# Nanobody substitutions against a DUF982 domain-containing protein

The target was a DUF982 domain-containing protein from Alphaproteobacteria.

Target sequence: MAEHAIHPPIHLVTHPDEPIRSLEAAAKVIRRHAGELPRPQRAGLLQQLKHASTLQEAEAAGNAFRAWAEAQGLLLVPPEDGKRA

Starting nanobody, numbered sequentially along the chain: QVQLVESGGGLVQAGDSLRLSCAASGRTSSILSMGWFRQAPGKERERVASIAVPGGIADYADSVKGRFTISRDNAKRTLYLQMNTLKPEDTAVYYCAAYDTGYKYYWGQGTQVTVSS

In silico complex, binder last:
């Protein structure tokens, strides 16, 4: 997985001192929360995180992880960059 | 301000179970998550388990997954750690922590857990 592919880092309420900066770190979070996702959705997200090889794939994987975290109520303070439409 | 008071620690044998409690008081409405940390002599403090206050998703350190269960009683504002199949390596002072919307941790005084073989 690409190092520092997740920018800005994602902070989770469950471990706020460990910001998520890489797809590998995001995959570890998903594995540690086994049972909080339906198995097919978890497997699909894990595969996306593990197999991203281009910048576009890495960005898509990071966005998918962020969306999952937000839906779970885990996401701290979203980025305020003015790029959202 | 949030105040946290741990209880339930003690001396037990390897293989035993123990349940820790943490009572939260004060401005608890701003708490985003709560957790248990531990520190053994000569080691750095480590996160054991944490739980998101809304929704209740739990996260565990690998060393305790499958043996420990974190839970919270919303009505009593009490956090629990059920510790099963205890090992001597689990010997530590266990701390309750709360993380709030101000991005600050609040800590209890700790409760000693000692597991003899």
């Amino acid at each position: 997985m690409a190092e520092h592919a997740i920018h800005p880092p994602i902070h989770l309420v469950t471990h706020p001192d460990e910001p998520i900066r890489s797809l590998e770190a995001a995959a570890k979070v998903i594995r540690r929360h086994a049972g909080e996702l339906p198995r097919p959705q978890r497997a699909g997200l894990l595969q996306q995180l593990k197999h991203a090889s281009t910048l576009q794939e890495a960005e898509a994987a990071g966005n998918a992880f962020r969306a999952w975290a937000e839906a779970q109520g885990l996401l701290l303070v979203p980025p305020e960059d003015g790029k959202r439409a | 301000q949030v105040q946290l008071v741990e209880s339930g620690g003690g001396l037990v044998q390897a293989g035993d179970s123990l349940r820790l409690s943490c009572a939260a008081s004060g401005r608890t409405s701003s708490i985003l998550s709560m957790g248990w940390f531990r520190q053994a002599p000569g080691k750095e403090r480590e996160r054991v388990a944490s739980i998101a206050v809304p929704g209740g998703i739990a996260d565990y350190a690998d060393s305790v997954k499958g043996r420990f269960t974190i839970s919270r009683d919303n009505a009593k504002r009490t956090l629990y750690l059920q510790m099963n199949t205890l090992k001597p390596e689990d010997t530590a002072v266990y701390y309750c922590a709360a993380y709030d919307t101000g991005y600050k941790y609040y800590w209890g005084q700790g409760t000693q857990v000692t597991v003899s073989s």

All structures and binding effects described here were predicted by computation, and none was measured.

## CDR2 and the flanking loops

The mutant V53S+G56D+Y103G was predicted to bind far worse than the starting design, which remained the incumbent. Binder V53 and G56 in CDR2 had made no lasting target contact, whereas Y103 in CDR3 had rested against target L76 and V77. No reliable pose emerged, though glycine could not have covered those hydrophobic residues.

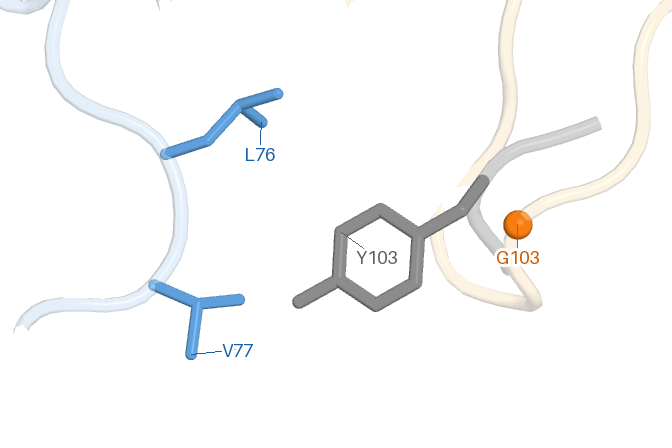
Y103G overlaid on the earlier pose near target L76 and V77, with the old side chain gray, the new one orange and target residues blue. Dashes in these pictures mark polar contacts in a single prediction; the discussion ignores those that don't recur across predictions.

S33L+D59E also ranked far lower. In CDR1, binder S33 had hydrogen-bonded to the backbone of target V13; in CDR2, D59 had touched target H15 and formed a salt bridge with target R32. Leucine lacks serine's hydroxyl and glutamate holds its charge farther out, but the mutant's placement was too uncertain to implicate either.

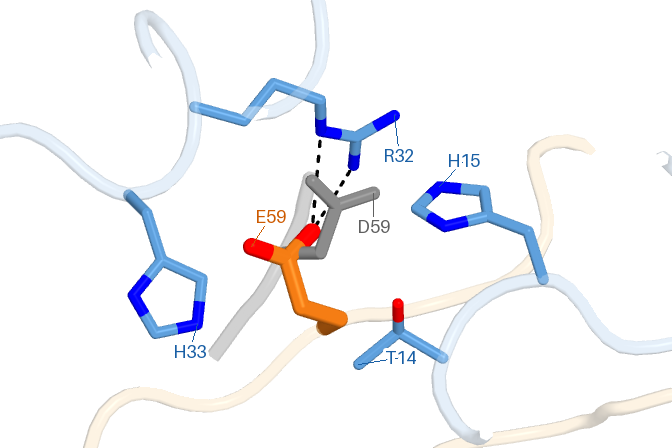
D59E with target T14, H15, R32 and H33.

A58R+Y105I was predicted to impair binding severely. Binder A58 in CDR2 had only grazed target H33, as Y105 in CDR3 had grazed target P16 and D17. The mutant found no dependable pose, and such faint contacts did not explain the loss.

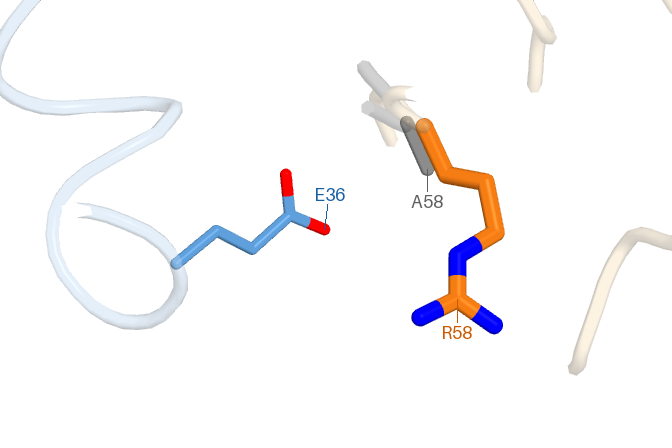
A58R with target E36.

I51L+Y99D made a much poorer predicted binder. Binder I51 in CDR2 had scarcely reached target T14, but Y99 in CDR3 had lain against target P16 and L76. A carboxylate plausibly suited that nonpolar surface poorly, although the pose was unresolved and neither substitution was tested alone.

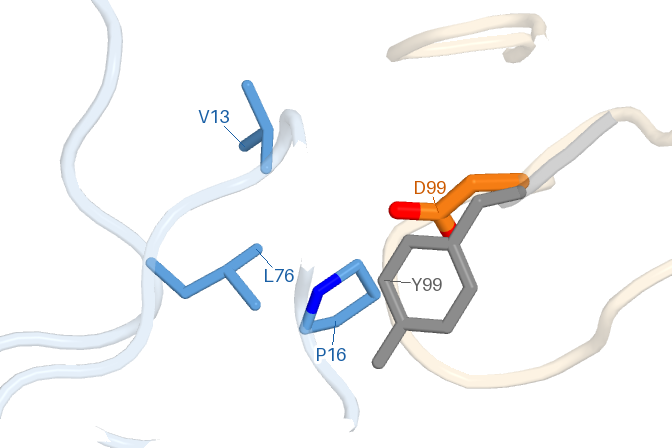
Y99D overlaid on the earlier pose, with target V13, P16 and L76.

S50D+Y103D+Y105P was predicted to bind worse. Binder S50 in CDR2 had hydrogen-bonded to the backbone of target T14, and Y103 had covered target L76 and V77. No credible pose was obtained; burying new acidic groups or constraining CDR3 with proline might have been costly. The starting design stayed the incumbent.

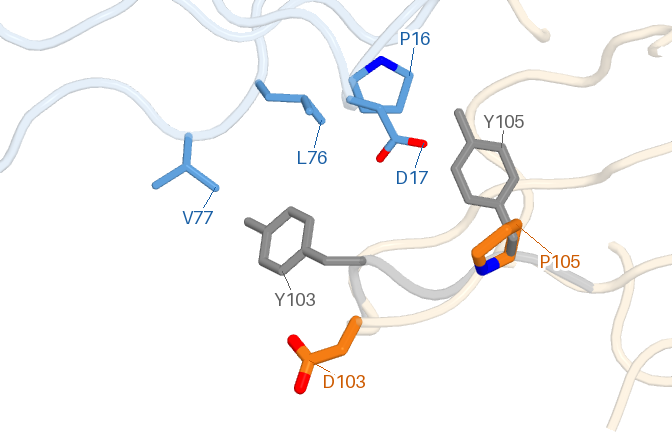
Y103D+Y105P overlaid on the earlier pose, with target P16, D17, L76 and V77.

## The patch around target H33 and L74

I57F+Y103R was predicted to improve binding and became the incumbent. Binder I57 in CDR2 had touched target H33, E36, Q72 and L74. Phenylalanine kept H33 and L74 and traded the other two for V29 and W68, nonpolar helix residues that suit an aromatic ring. Binder R103 kept target L76, reached P79 and hydrogen-bonded to the V77 backbone. Either substitution could have supplied the gain.

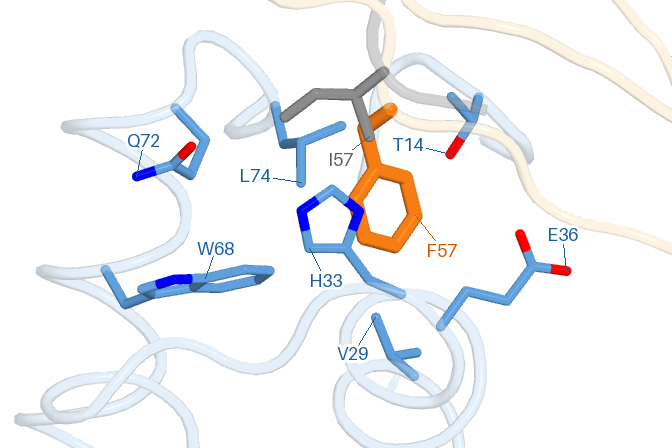
I57F with target V29, H33, E36, W68, Q72 and L74.

L32M+P54R+F57E ranked far below the new incumbent. Binder L32 in CDR1 had leaned on target V13, while P54 in CDR2 had just brushed target Q72 and G73. The mutant could not be placed reliably. Glutamate seemed a poor match for the largely hydrophobic site of binder F57, but its effect was not isolated.

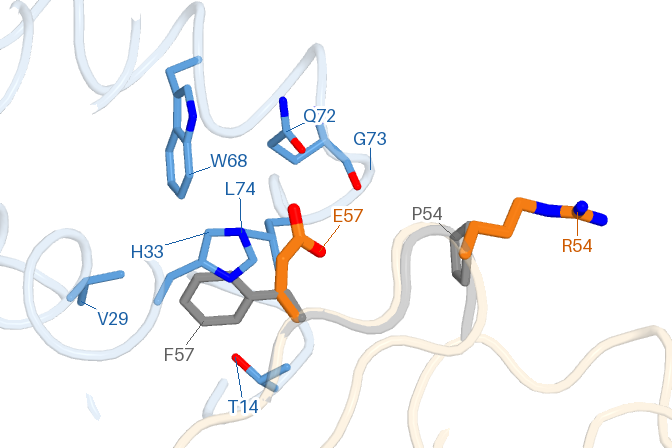
F57E+P54R overlaid on the earlier pose, with target V29, H33, W68, Q72, G73 and L74.

S50N+P54T+F57Y was predicted to be very harmful. It enlarged binder residue 50 beside target T14, replaced the lightly engaged proline, and added a hydroxyl to the ring facing target V29, H33, W68 and L74. Crowding or an unpartnered polar group was possible, though no trustworthy pose was available to show either.

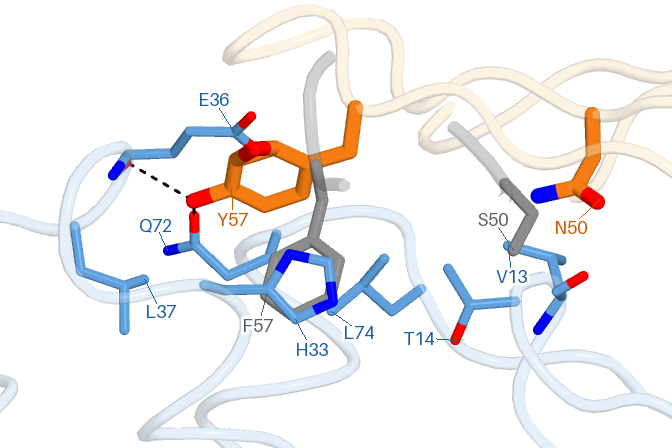
F57Y+S50N with target V13, T14, H33, E36, Q72 and L74.

F57I+Y105W was predicted to be harmless, ranking about level with the incumbent, and was not carried forward. Binder I57 gave up target V29 and W68 and regained E36, while binder D62 lost a salt bridge to target R32. Binder W105 kept tyrosine's contact with target P16 and added a hydrogen bond to D17. These changes may have cancelled, or each may have mattered little.

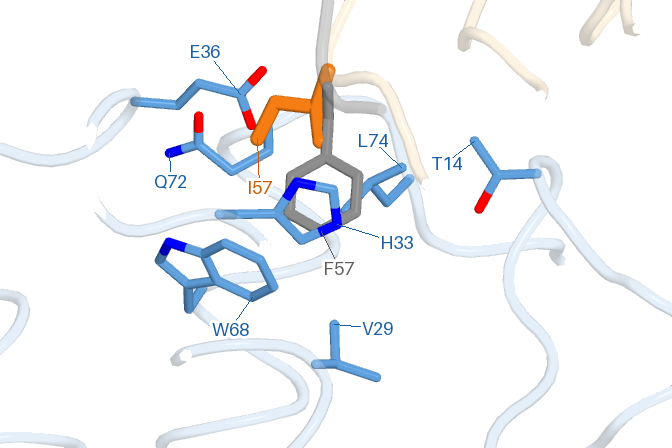
F57I with target V29, H33, E36, W68, Q72 and L74.

## Around the target's V13 to D17 loop

With P54R+D59M+Y105W, the design was predicted to bind far better, and this mutant became the incumbent, retaining F57 and R103. Binder M59 gave up aspartate's salt bridge to target R32 but kept H15 and reached H33 and L74, suggesting that a flexible nonpolar chain suited this spot. Binder R54 settled against target G73, and W105 again hydrogen-bonded to target D17.

Nearby, binder framework residue R47 gained a hydrogen bond to target H15 and no longer sat close to the like-charged target R32. Binder S33 picked up target T14, S50 lost its hydrogen bond to that residue, and F57 exchanged target V29 for A34. No single substitution could be given the credit.

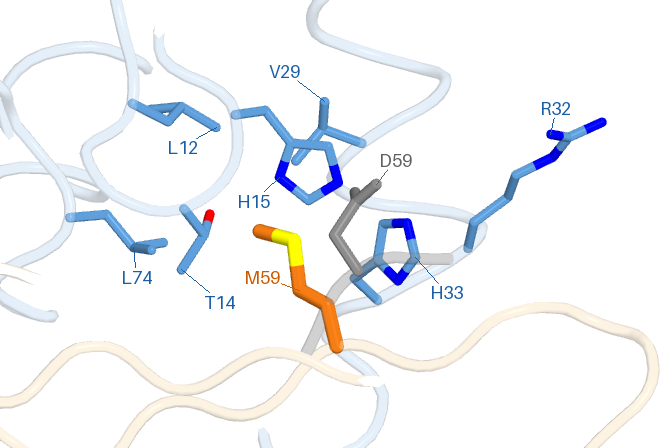
D59M with target T14, H15, V29, R32, H33 and L74.

S50N+F57V+R103K was a much poorer predicted binder. In the incumbent, binder S50 had touched target T14, F57 had spanned target H33, A34, W68, Q72 and L74, and R103 had lain along target L76. Valine probably could not cover as much as the ring, but the binding mode was left undetermined and the cause with it.

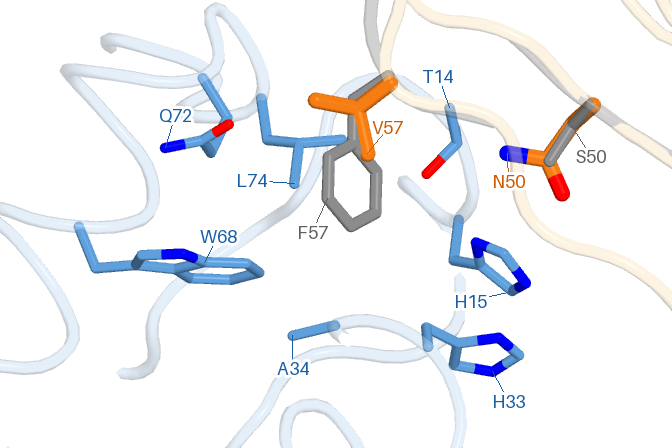
F57V+S50N overlaid on the earlier pose, with target T14, H15, H33, W68, Q72 and L74.

F57Y+Y99R was predicted to impair binding greatly. It put a hydroxyl on the binder ring beside target W68 and L74, and a charge where binder Y99 had met target P16 and L76. No convincing pose resulted. Both charged replacements of Y99 had now appeared in far lower-ranking mutants, consistent with a preference for an uncharged ring.

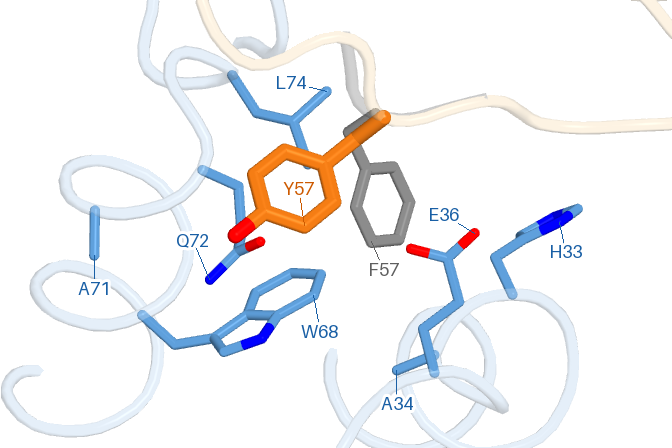
F57Y overlaid on the earlier pose, with target H33, A34, W68, Q72 and L74.

L32S+S33D+S50G ranked far lower as well. Binder L32, S33 and S50 had together held target V13 and T14, with S33 hydrogen-bonding to the V13 backbone. The mutant had no well-defined pose; trimming two side chains and charging the third may have undone a close fit to this loop.

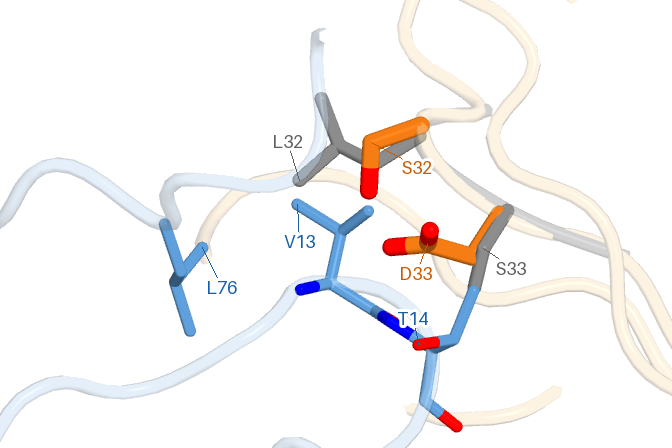
S33D+L32S overlaid on the earlier pose, with target V13, T14 and L76.

## CDR2 and the target's Q72 to L74 turn

G55R+F57L was predicted to bind much worse. Binder G55 in CDR2 had only skimmed target Q72, whereas arginine pressed against it and hydrogen-bonded to the backbone of target A71. Binder L57 kept target H33, Q72 and L74 but missed A34 and W68. Binder R47 and K65 lost hydrogen bonds to target H15 and the R32 backbone, respectively, while binder D62 regained its salt bridge to R32. The new polar contacts apparently did not offset the losses.

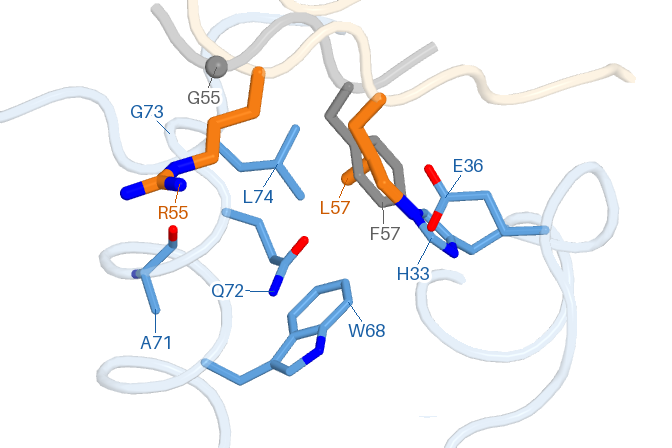
F57L+G55R with target H33, W68, A71, Q72, G73 and L74.

I51L+R54M was predicted to be very harmful, although the local contacts hardly changed: binder residue 51 still grazed target T14, and residue 54 still met target G73. Farther along CDR2, binder M59 left target H33 and L74 for V29. Target A34 lost binder F57 but gained Y60 and a backbone hydrogen bond with A58. This shift may have been costly, but the contacts did not clearly account for so large a drop.

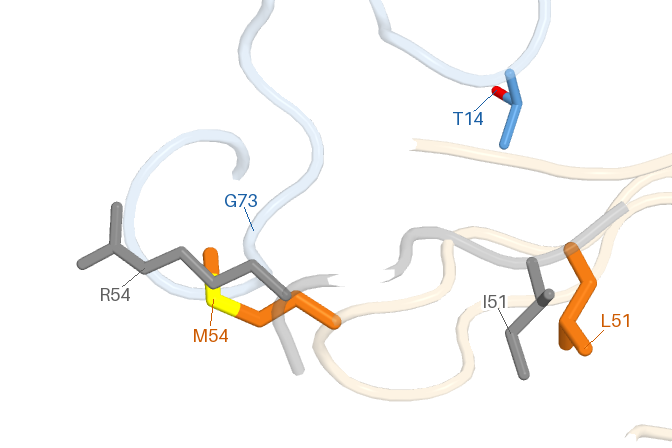
R54M+I51L with target T14 and G73.

A52S+F57I+M59D ranked far below the incumbent. Binder residue 52 in CDR2 remained marginal to the interface. Binder I57 lost target A34, W68 and Q72 while picking up E36, and D59 traded target H33 and L74 for the old R32 salt bridge. Binder S50 recovered its hydrogen bond, but R47 and K65 lost theirs. Thinner coverage of the target's H33 and L74 patch was a plausible cause.

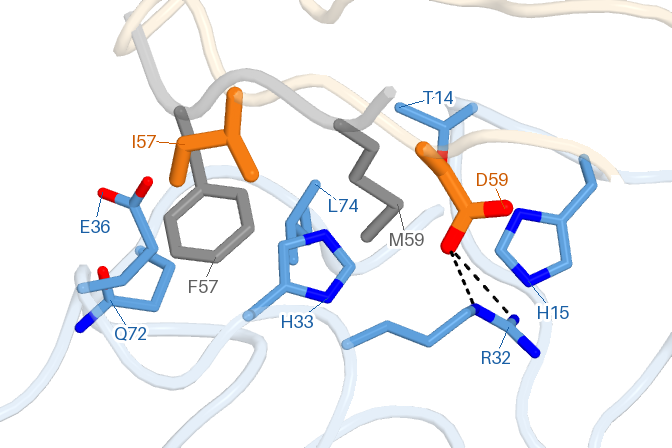
F57I+M59D with target T14, H15, R32, H33, E36, Q72 and L74.

R54A+M59D was a poorer predicted binder and was not kept. Binder A54 only brushed target Q72 and G73, and D59 again swapped target H33 and L74 for the R32 salt bridge. As in the previous mutant, binder S50 regained its hydrogen bond, while S33 lost target T14 and R47 lost its bond to target H15. That recurrence suggested a link to residue 59, though R54A could also have contributed to the decline.

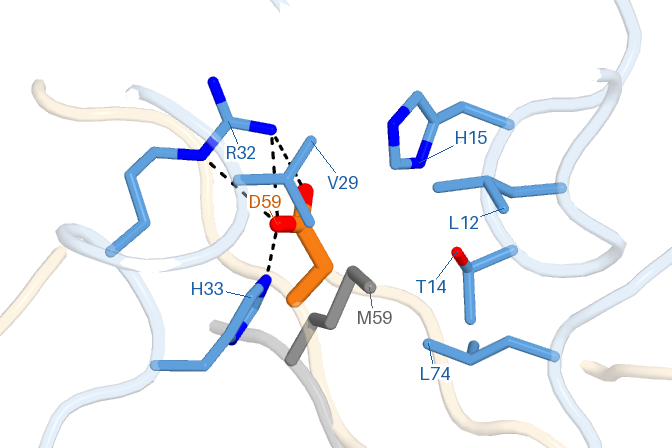
M59D with target T14, H15, V29, R32, H33 and L74.

## The whole interface

The best design carried P54R+I57F+D59M+Y103R+Y105W. It was predicted to bind far better than the start, with moderate confidence in its modelled interface.

Final sequence: QVQLVESGGGLVQAGDSLRLSCAASGRTSSILSMGWFRQAPGKERERVASIAVRGGFAMYADSVKGRFTISRDNAKRTLYLQMNTLKPEDTAVYYCAAYDTGRKWYWGQGTQVTVSS

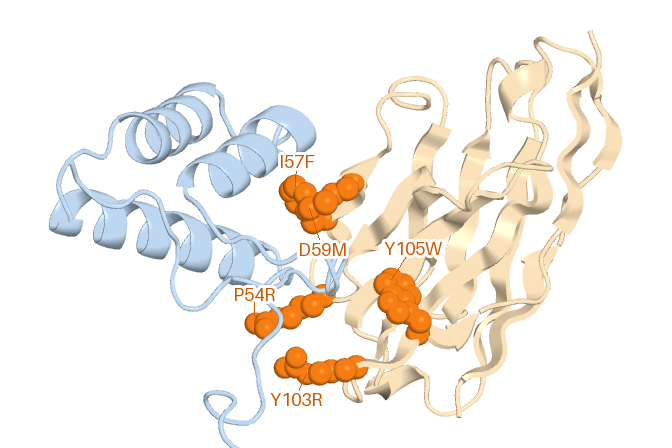
The final complex, with the target pale blue, the binder pale orange and side chains that differ from the start as orange spheres.

The predictions favored broad, mostly nonpolar coverage of target H33, W68 and L74. Phenylalanine at binder position 57 spanned this patch, although isoleucine ranked similarly in one combination. Methionine at 59 extended the coverage, and mutants restoring aspartate ranked lower despite its salt bridge. Arginine at 54 lay beside target G73.

Along the target's V13 to D17 loop, the favored binder kept hydrophobic L32, small serines at 33 and 50, and framework R47, which hydrogen-bonded to target T14 and H15 and formed a salt bridge with E18. Framework K65 bonded to the backbone of target R32. In CDR3, the predictions favored large side chains: aromatic Y99 against target P16 and L76, long R103 along L76, and W105 offering a ring to P16 and a hydrogen bond to D17.

The predictions argued against charge at binder position 99, tiny or acidic residues at 103, polar or charged groups at 57, and replacing the serines at 33 and 50. Every substitution was tested in company, so these preferences remain inferences from combinations.